Mutations at a nanobody interface with an ESAT-6-like protein

A tyrosine, set near lysines and an aspartate, marks one end of a largely polar helical site on the target, an ESAT-6-like protein from Eubacteriales. A nanobody against this site was mutated in rounds, each built on and compared with the best design so far, called the working design. All structures and binding effects described here were computed, not measured.

Target sequence: MGKMTVTPQTMNTIANDIENKINDWTDAVQKIYKLKDEMDAMWDGTANDAFNNMFAEDAPKFNNLAKLMQEYSTAIKTAANKYIQGEEEVKGIVSKR

Starting nanobody, numbered sequentially like the target: QVQLQESGGGLVQAGGSLRLSCAASEHILSSYPVGWFRQAPGKEREFVAAIGGRDDKTYYADSVKGRFTISRDNAKRTQYLQMSSLKPEDTAVYYCAAAFLFGSNYREEGFAYWGQGTQVTVSS

Modelled complex:
Amino acid sequence: MGKMTVTPQTMNTIANDIENKINDWTDAVQKIYKLKDEMDAMWDGTANDAFNNMFAEDAPKFNNLAKLMQEYSTAIKTAANKYIQGEEEVKGIVSKR
Amino acid sequence: QVQLQESGGGLVQAGGSLRLSCAASEHILSSYPVGWFRQAPGKEREFVAAIGGRDDKTYYADSVKGRFTISRDNAKRTQYLQMSSLKPEDTAVYYCAAAFLFGSNYREEGFAYWGQGTQVTVSS
């Protein structure tokens, strides 16, 4: 369990973790598609049917979900940057004395 | 914000060569499947080429096989389309696109992010 403190560093860590998870699960889905293609080359139909039932639709749905998750990561990074910029602006004002 | 930016378009004589580049704003997308589409005036956008993210397998439309080569440099978060033996019918706006995975086809709906396009004009 991490700290409750919200900082630009912890925000960026969370965003990077989201991106790593996107890569991990899309890689797993890609392996399923690759296995389906190999089985179609060797076997009539059966694994293809199980694949279609499991996922119901083709790659656009998985890509749309991954895109949504990526957009949350990007938003978190944008918010972290705004905190950094705000701190630097205040620091610059105070140091000009 | 995830963004793709094409560059390298321009005017070239028939028989010439041109290299298009597509840069991604996020490093995670530089390892994912990427592709190129093109749209000539008055025509539908059509698939040109793609490269798989994890296995680097390449795919080409029949109209460009043997003339175009897709590649990428993940360290630079950039993918390239090398176009050779250009013909006037290659004249189009070229768009780069990115996906998180391929589902065995190259339809527009399978790509999550799109660039704004770069014009390629091939004169006779």
């Amino acid at each position: 369990m991490g700290k409750m403190t919200v900082t630009p560093q912890t925000m960026n860590t969370i965003a990077n973790d989201i991106e790593n998870k996107i890569n991990d699960w899309t890689d797993a889905v890609q392996k399923i598609y690759k296995l389906k293609d190999e089985m179609d080359a060797m076997w009539d139909g059966t694994a293809n049917d199980a694949f279609n039932n499991m996922f119901a639709e083709d790659a656009p749905k998985f890509n749309n979900l991954a895109k949504l998750m990526q957009e949350y990561s990007t938003a978190i990074k944008t918010a972290a940057n705004k905190y950094i910029q705000g701190e630097e602006e205040v620091k610059g004002i105070v140091s000009k004395r | 914000q995830v963004q793709l930016q094409e560059s390298g378009g321009g005017l070239v004589q028939a028989g010439g060569s041109l290299r298009l580049s597509c840069a991604a704003s996020e490093h995670i997308l530089s390892s994912y499947p990427v592709g190129w589409f093109r749209q000539a005036p008055g025509k539908e956008r059509e698939f040109v080429a793609a490269i798989g993210g994890r296995d680097d397998k390449t795919y080409y439309a029949d109209s460009v096989k043997g003339r175009f080569t897709i590649s990428r440099d993940n360290a630079k978060r950039t993918q390239y389309l090398q176009m050779s033996s250009l013909k006037p019918e290659d004249t189009a706006v070229y768009y780069c696109a990115a996906a998180f995975l391929f589902g065995s086809n190259y339809r527009e709906e399978g790509f999550a992010y799109w660039g704004q396009g770069t014009q390629v004009t091939v004169s006779s």

Round 1 tested A112Y in CDR3, and in silico affinity declined sharply. Alanine had packed against target K67 and hydrogen-bonded to it through the backbone. The variant had no reliable pose, possibly because a ring was too bulky here.

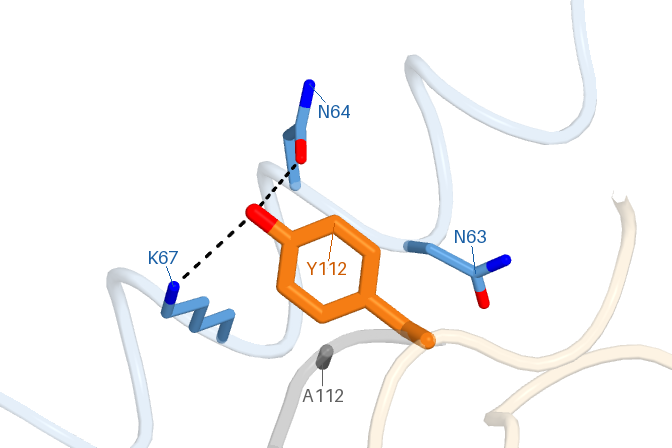
A112Y near target N63, N64 and K67, with the old side chain gray, the new one orange and target residues blue. Throughout, dashed lines are the polar contacts of just the one model drawn; the text counts only contacts that most of the models share.

With F100W in round 2, affinity was predicted to fall steeply. This CDR3 phenylalanine had lain against target I22, T26, A66, K67 and Q70, its backbone bonded to N63. Tryptophan gave no dependable model, suggesting that its double ring did not fit.

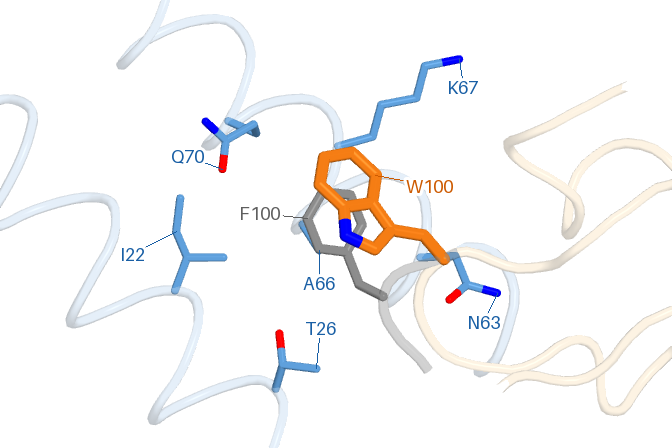
F100W among target I22, T26, A66 and K67.

Round 3 paired L101T with S104A in CDR3, and computed affinity decreased greatly. Leucine had packed on target T26, V29 and F62, and serine had hydrogen-bonded to target D37. Added polarity at the first position or the lost hydroxyl at the second could have been responsible; no pose was settled.

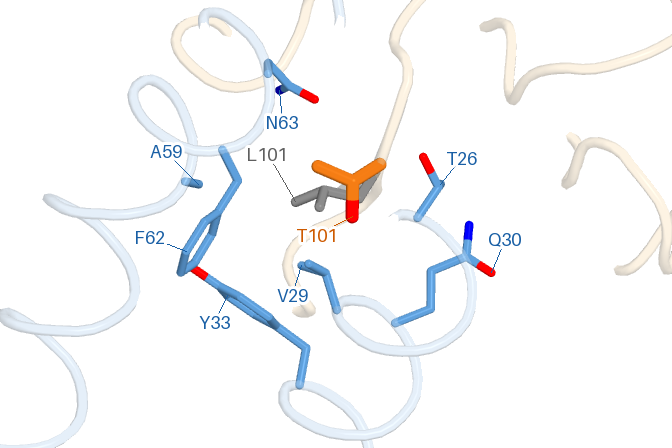
L101T near target T26, V29 and F62.

The round 4 variant, F102V with G110R, was expected to lose much of its affinity. Both CDR3 residues had made backbone hydrogen bonds, F102 to target Q30 and G110 to target N63. Either change might have distorted the loop, and the complex could not be modelled reliably.

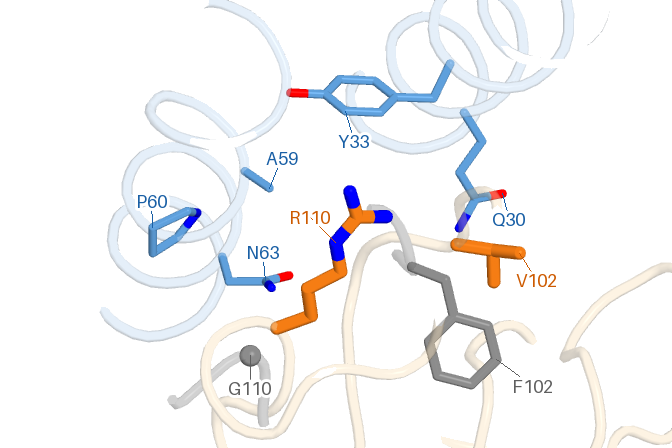
F102V and G110R near target Q30, P60 and N63.

Round 5 introduced F100T, and modelled affinity dropped far below that of the working design. No credible pose emerged. A small polar side chain probably could not cover the surface from target I22 to K67 as the ring had.

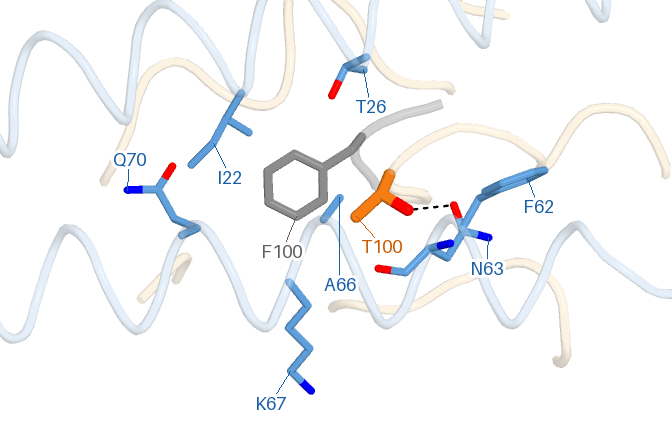
F100T facing target I22, T26, A66 and K67.

With S104Y in round 6, affinity was predicted to rise. Serine's hydrogen bond to target D37 gave way to tyrosine packing on target Y33, K34 and D37, a broader contact that plausibly explained the gain. Binder D55 also formed a salt bridge with target K34, while binder R54 lost a hydrogen bond to target N23. S104Y entered the working design.

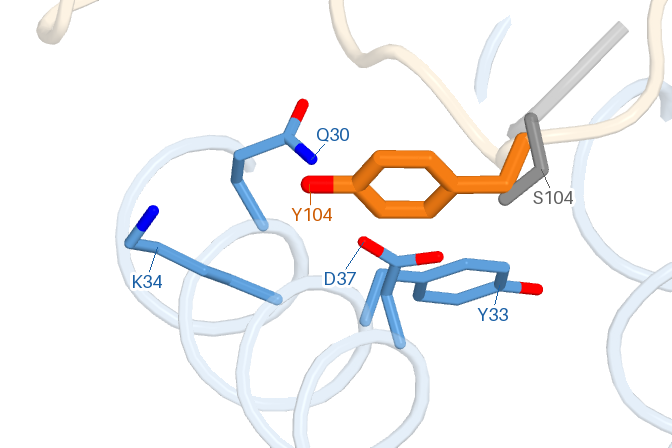
S104Y beside target Y33, K34 and D37.

Round 7 combined S31L in CDR1 with Y104L, and computed affinity decreased sharply. S31 had only grazed target N23, whereas Y104 had covered target Y33, K34 and D37. Losing the ring was one possible cause, but without a trustworthy pose or separate variants it remained unconfirmed.

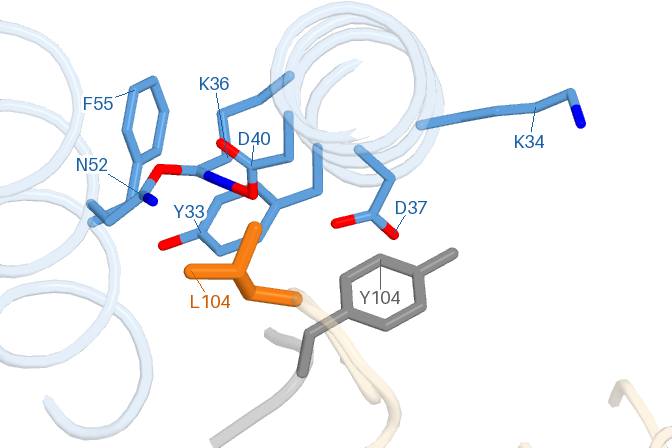
Y104L near target Y33, K34 and D37.

The L101V variant of round 8 was expected to gain affinity. Valine kept the packing on target T26, V29 and Y33 and the backbone bond to N63, but gave up Q30 and F62; binder Y104 also left target K34. These losses did not explain the gain, although a compact branched residue may have steadied the loop. L101V was carried forward.

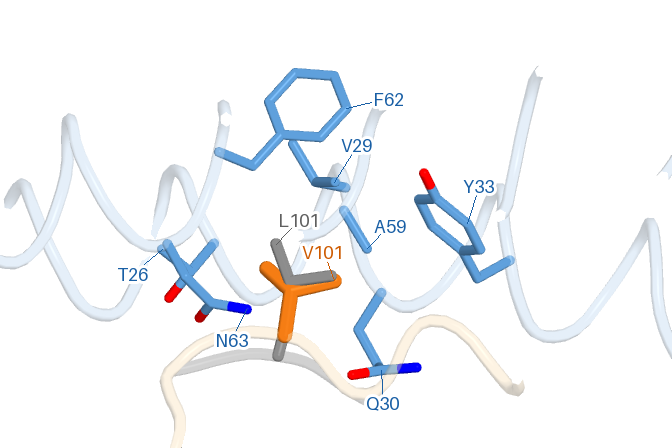
L101V against target T26, V29 and Y33.

Round 9 tested Y32T with Y113N, and in silico affinity declined steeply, with no reliable pose. Y32 in CDR1 had packed on target N23 and bonded to its backbone, and Y113 in CDR3 had rested on target K67. The shorter replacements may have lacked the reach, though their effects were not separated.

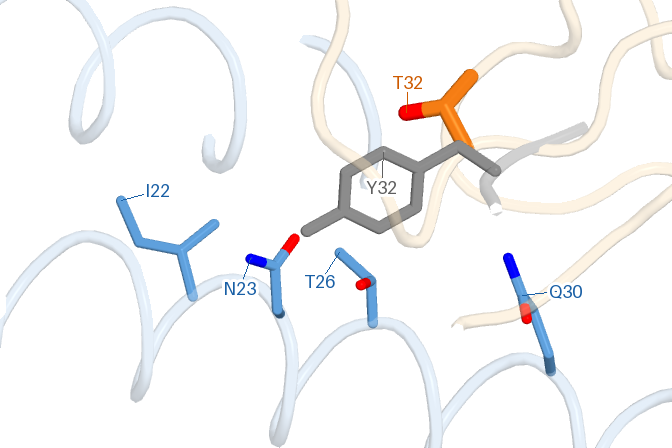
Y32T near target I22, N23 and T26.

With L29K and G103D in round 10, affinity was predicted to rise. In CDR1, lysine packed on target N23, where leucine had made no lasting contact. In CDR3, aspartate packed on target Y33 and A59, which glycine had only brushed. Binder S31 gained a hydrogen bond to target N23 and binder Y104 regained target K34, while binder E109 left target P60. Fuller contact at both ends of the site may have helped, and both mutations were kept.

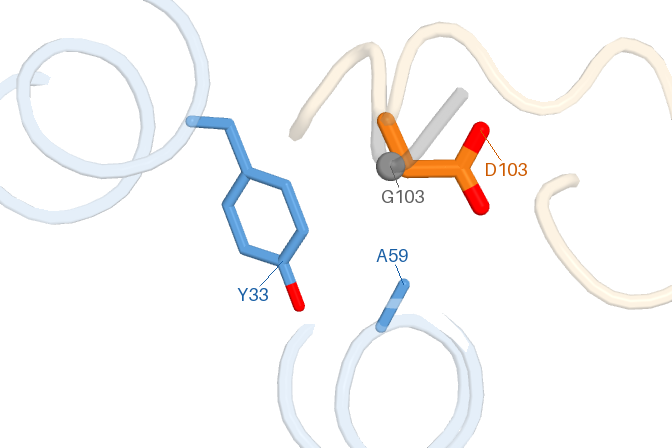
G103D beside target Y33 and A59.

In round 11, the A112V variant's computed affinity was essentially maintained. Valine preserved the backbone bond to target K67 and added packing on N63, N64 and K67, to no evident benefit. The position apparently had room for a small branched group, though not for tyrosine. Alanine stayed.

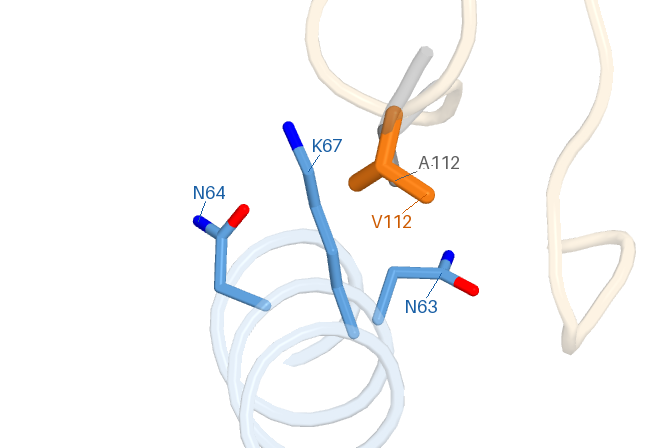
A112V next to target N63, N64 and K67.

The round 12 variant, F100Y with Y104S, was expected to roughly keep the working design's affinity. Y100 reproduced phenylalanine's contacts. S104 traded ring packing for hydrogen bonds to target K36 and D37, and binder D103 formed a salt bridge with K36 while nearing the like-charged D37. These polar bonds may have offset the missing ring. Neither mutation was adopted.

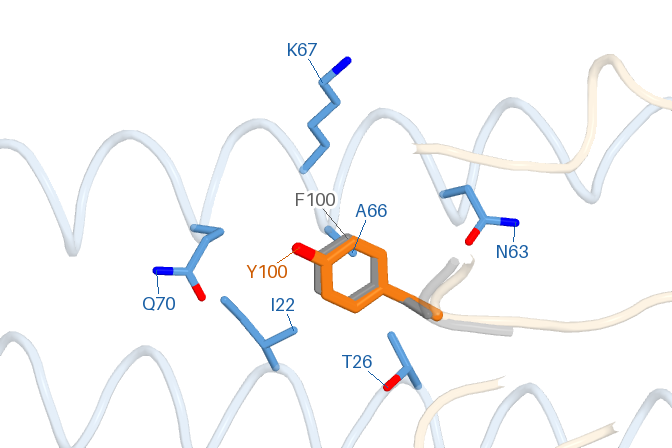
F100Y among target I22, T26, A66 and K67.

Round 13 introduced K29S, and modelled affinity was on par with the working design. Both the lysine's packing and binder S31's hydrogen bond at target N23 disappeared. This pointed to G103D as the likelier source of the round 10 gain, although it was never tested alone. K29 was retained.

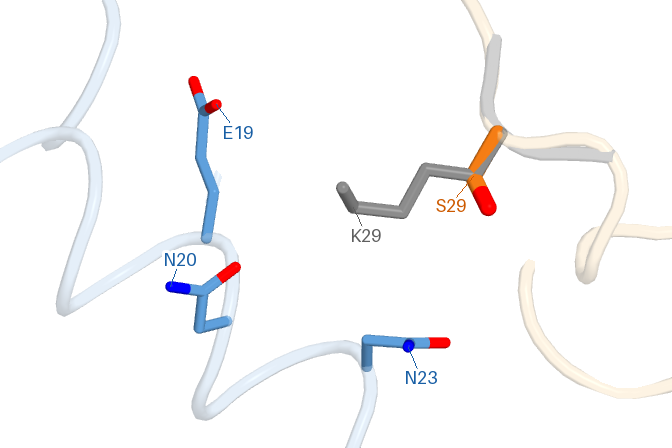
K29S near target E19, N20 and N23.

With Y104V in round 14, affinity was predicted to fall sharply. Valine made no persistent contact where tyrosine had covered target Y33, K34 and D37, and binder V101 lost the packing it had by then regained on target Q30. Valine seemed to offer neither a ring's reach nor serine's hydrogen bonding.

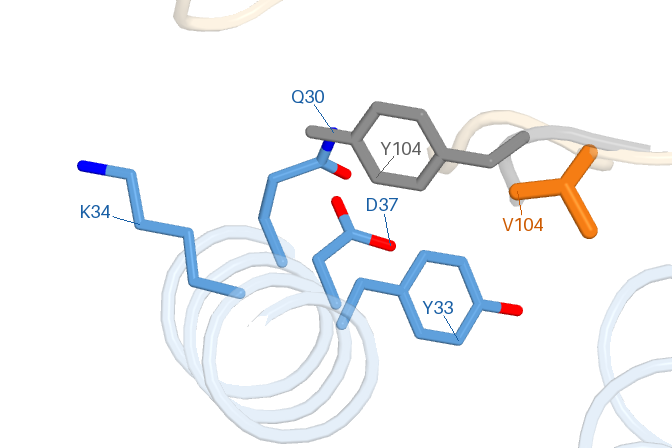
Y104V facing target Y33, K34 and D37.

Round 15 paired A99I with F102Y in CDR3, and computed affinity decreased greatly. A99 had scarcely met target N63, and F102 had bonded to target Q30 through its backbone. Extra bulk may have disturbed the loop, but no dependable pose was available to show it.

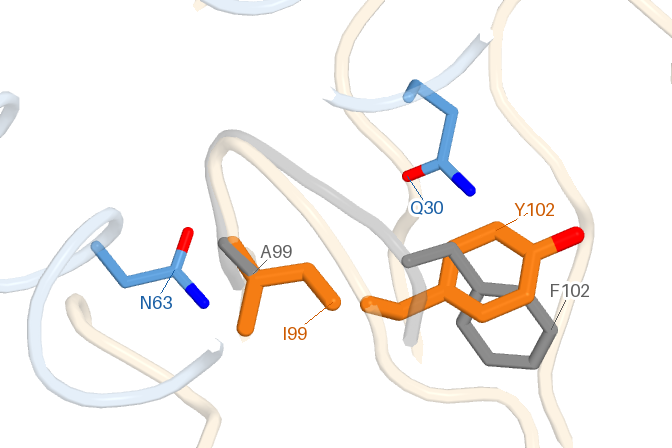
A99I and F102Y near target Q30 and N63.

The round 16 variant, F100L with Y104S, was expected to lose substantial affinity. The pose shifted: L100 left target I22, A66 and K67 for V29, Q30 and N63, S104 held no stable contact, and binder S31, Y32 and R54 lost interactions with target N23. Because round 12 had tolerated the same serine alongside Y100, the ring at position 100 appeared to anchor the pose.

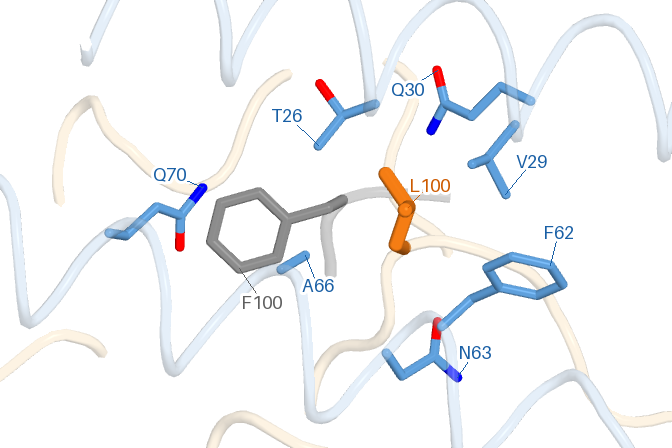
F100L near target T26, V29, Q30 and N63.

Round 17 tested R54K with F102P, and in silico affinity declined markedly. In CDR2, arginine had hydrogen-bonded to target N23 and T26 and packed on T26, D27 and Q30; lysine kept only the salt bridge to D27. Proline, which lacks a backbone NH, packed on target Q30 and Y33 but lost the bond to Q30. Either loss could have mattered.

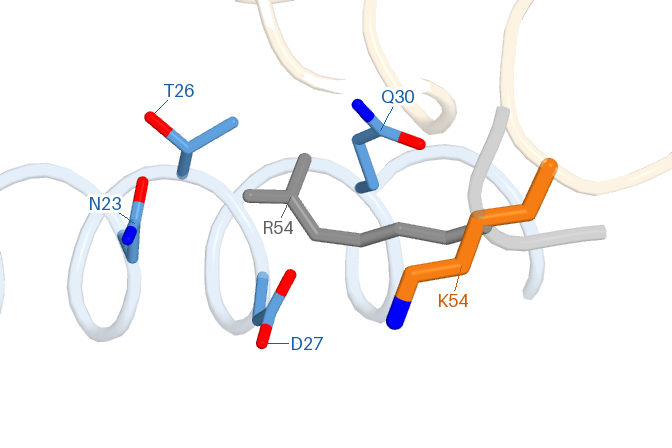
R54K near target N23, T26, D27 and Q30.

With F102Y alone in round 18, affinity was predicted to fall, though less than in round 15, implying an added cost from A99I there. The backbone bond to target Q30 persisted and binder F100 gained packing on target N63, so the contacts did not account for the decline.

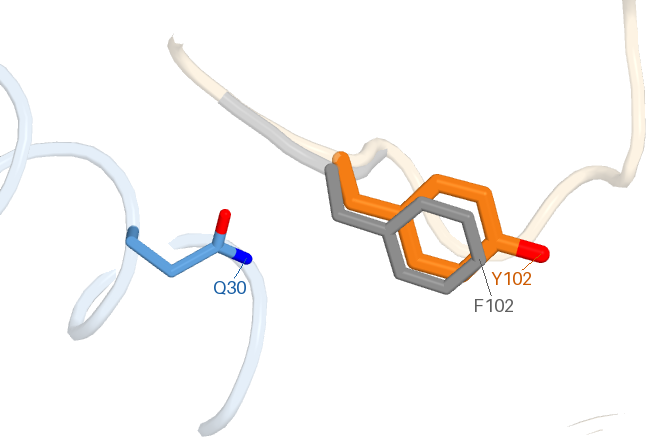
F102Y beside target Q30.

In round 19, the Y104Q variant's computed affinity decreased. Glutamine packed on and hydrogen-bonded to target D37 but left Y33 and K34 uncovered. New links from binder H27 to target Q70 and binder D103 to target K36 apparently did not compensate. The milder loss than with valine suggested that a polar contact partly replaced the ring.

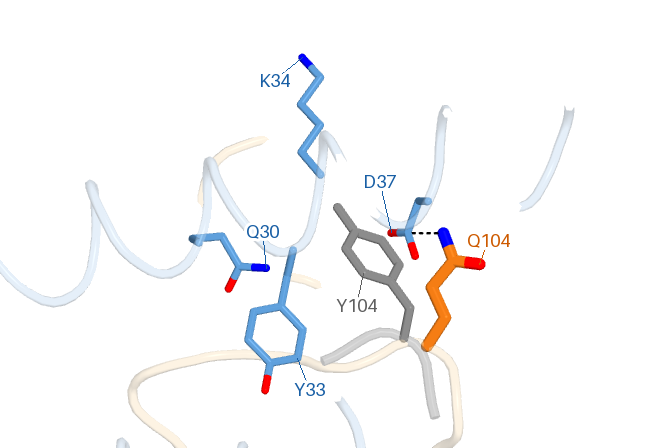
Y104Q near target Y33, K34 and D37.

The best design overall was that of round 10, carrying L29K, L101V, G103D and S104Y. Its predicted affinity was far above that of the start, and its interface was modelled with moderate confidence.

Final sequence: QVQLQESGGGLVQAGGSLRLSCAASEHIKSSYPVGWFRQAPGKEREFVAAIGGRDDKTYYADSVKGRFTISRDNAKRTQYLQMSSLKPEDTAVYYCAAAFVFDYNYREEGFAYWGQGTQVTVSS

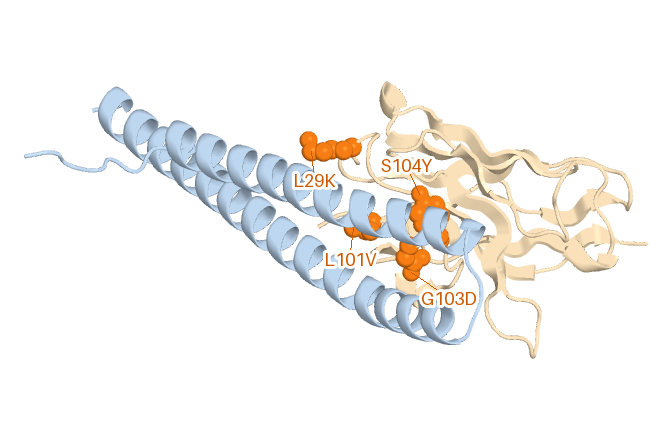
The final complex, with the target pale blue, the binder pale orange and side chains that differ from the start as orange spheres.

For this target, the predictions favored a binder whose CDR3 carried most of the interface. Position 100 needed a single aromatic ring against target I22, T26, A66 and K67, and position 101 a compact hydrophobe, valine over leucine, against target T26, V29 and Y33. Phenylalanine was preferred at 102, and aspartate at 103 probably helped beside target Y33. Tyrosine at 104 covered target Y33, K34 and D37, with serine comparable only alongside Y100. Position 112 accepted alanine or valine, and position 29 lysine or serine. Binder Y32 and R54 near target N23 and D27, and binder G110 and Y113 at target N63 and K67, appeared worth keeping, although each was changed only in a pair. The predictions disfavored tryptophan or non-aromatic residues at 100, tyrosine at 102 or 112, and valine or glutamine at 104.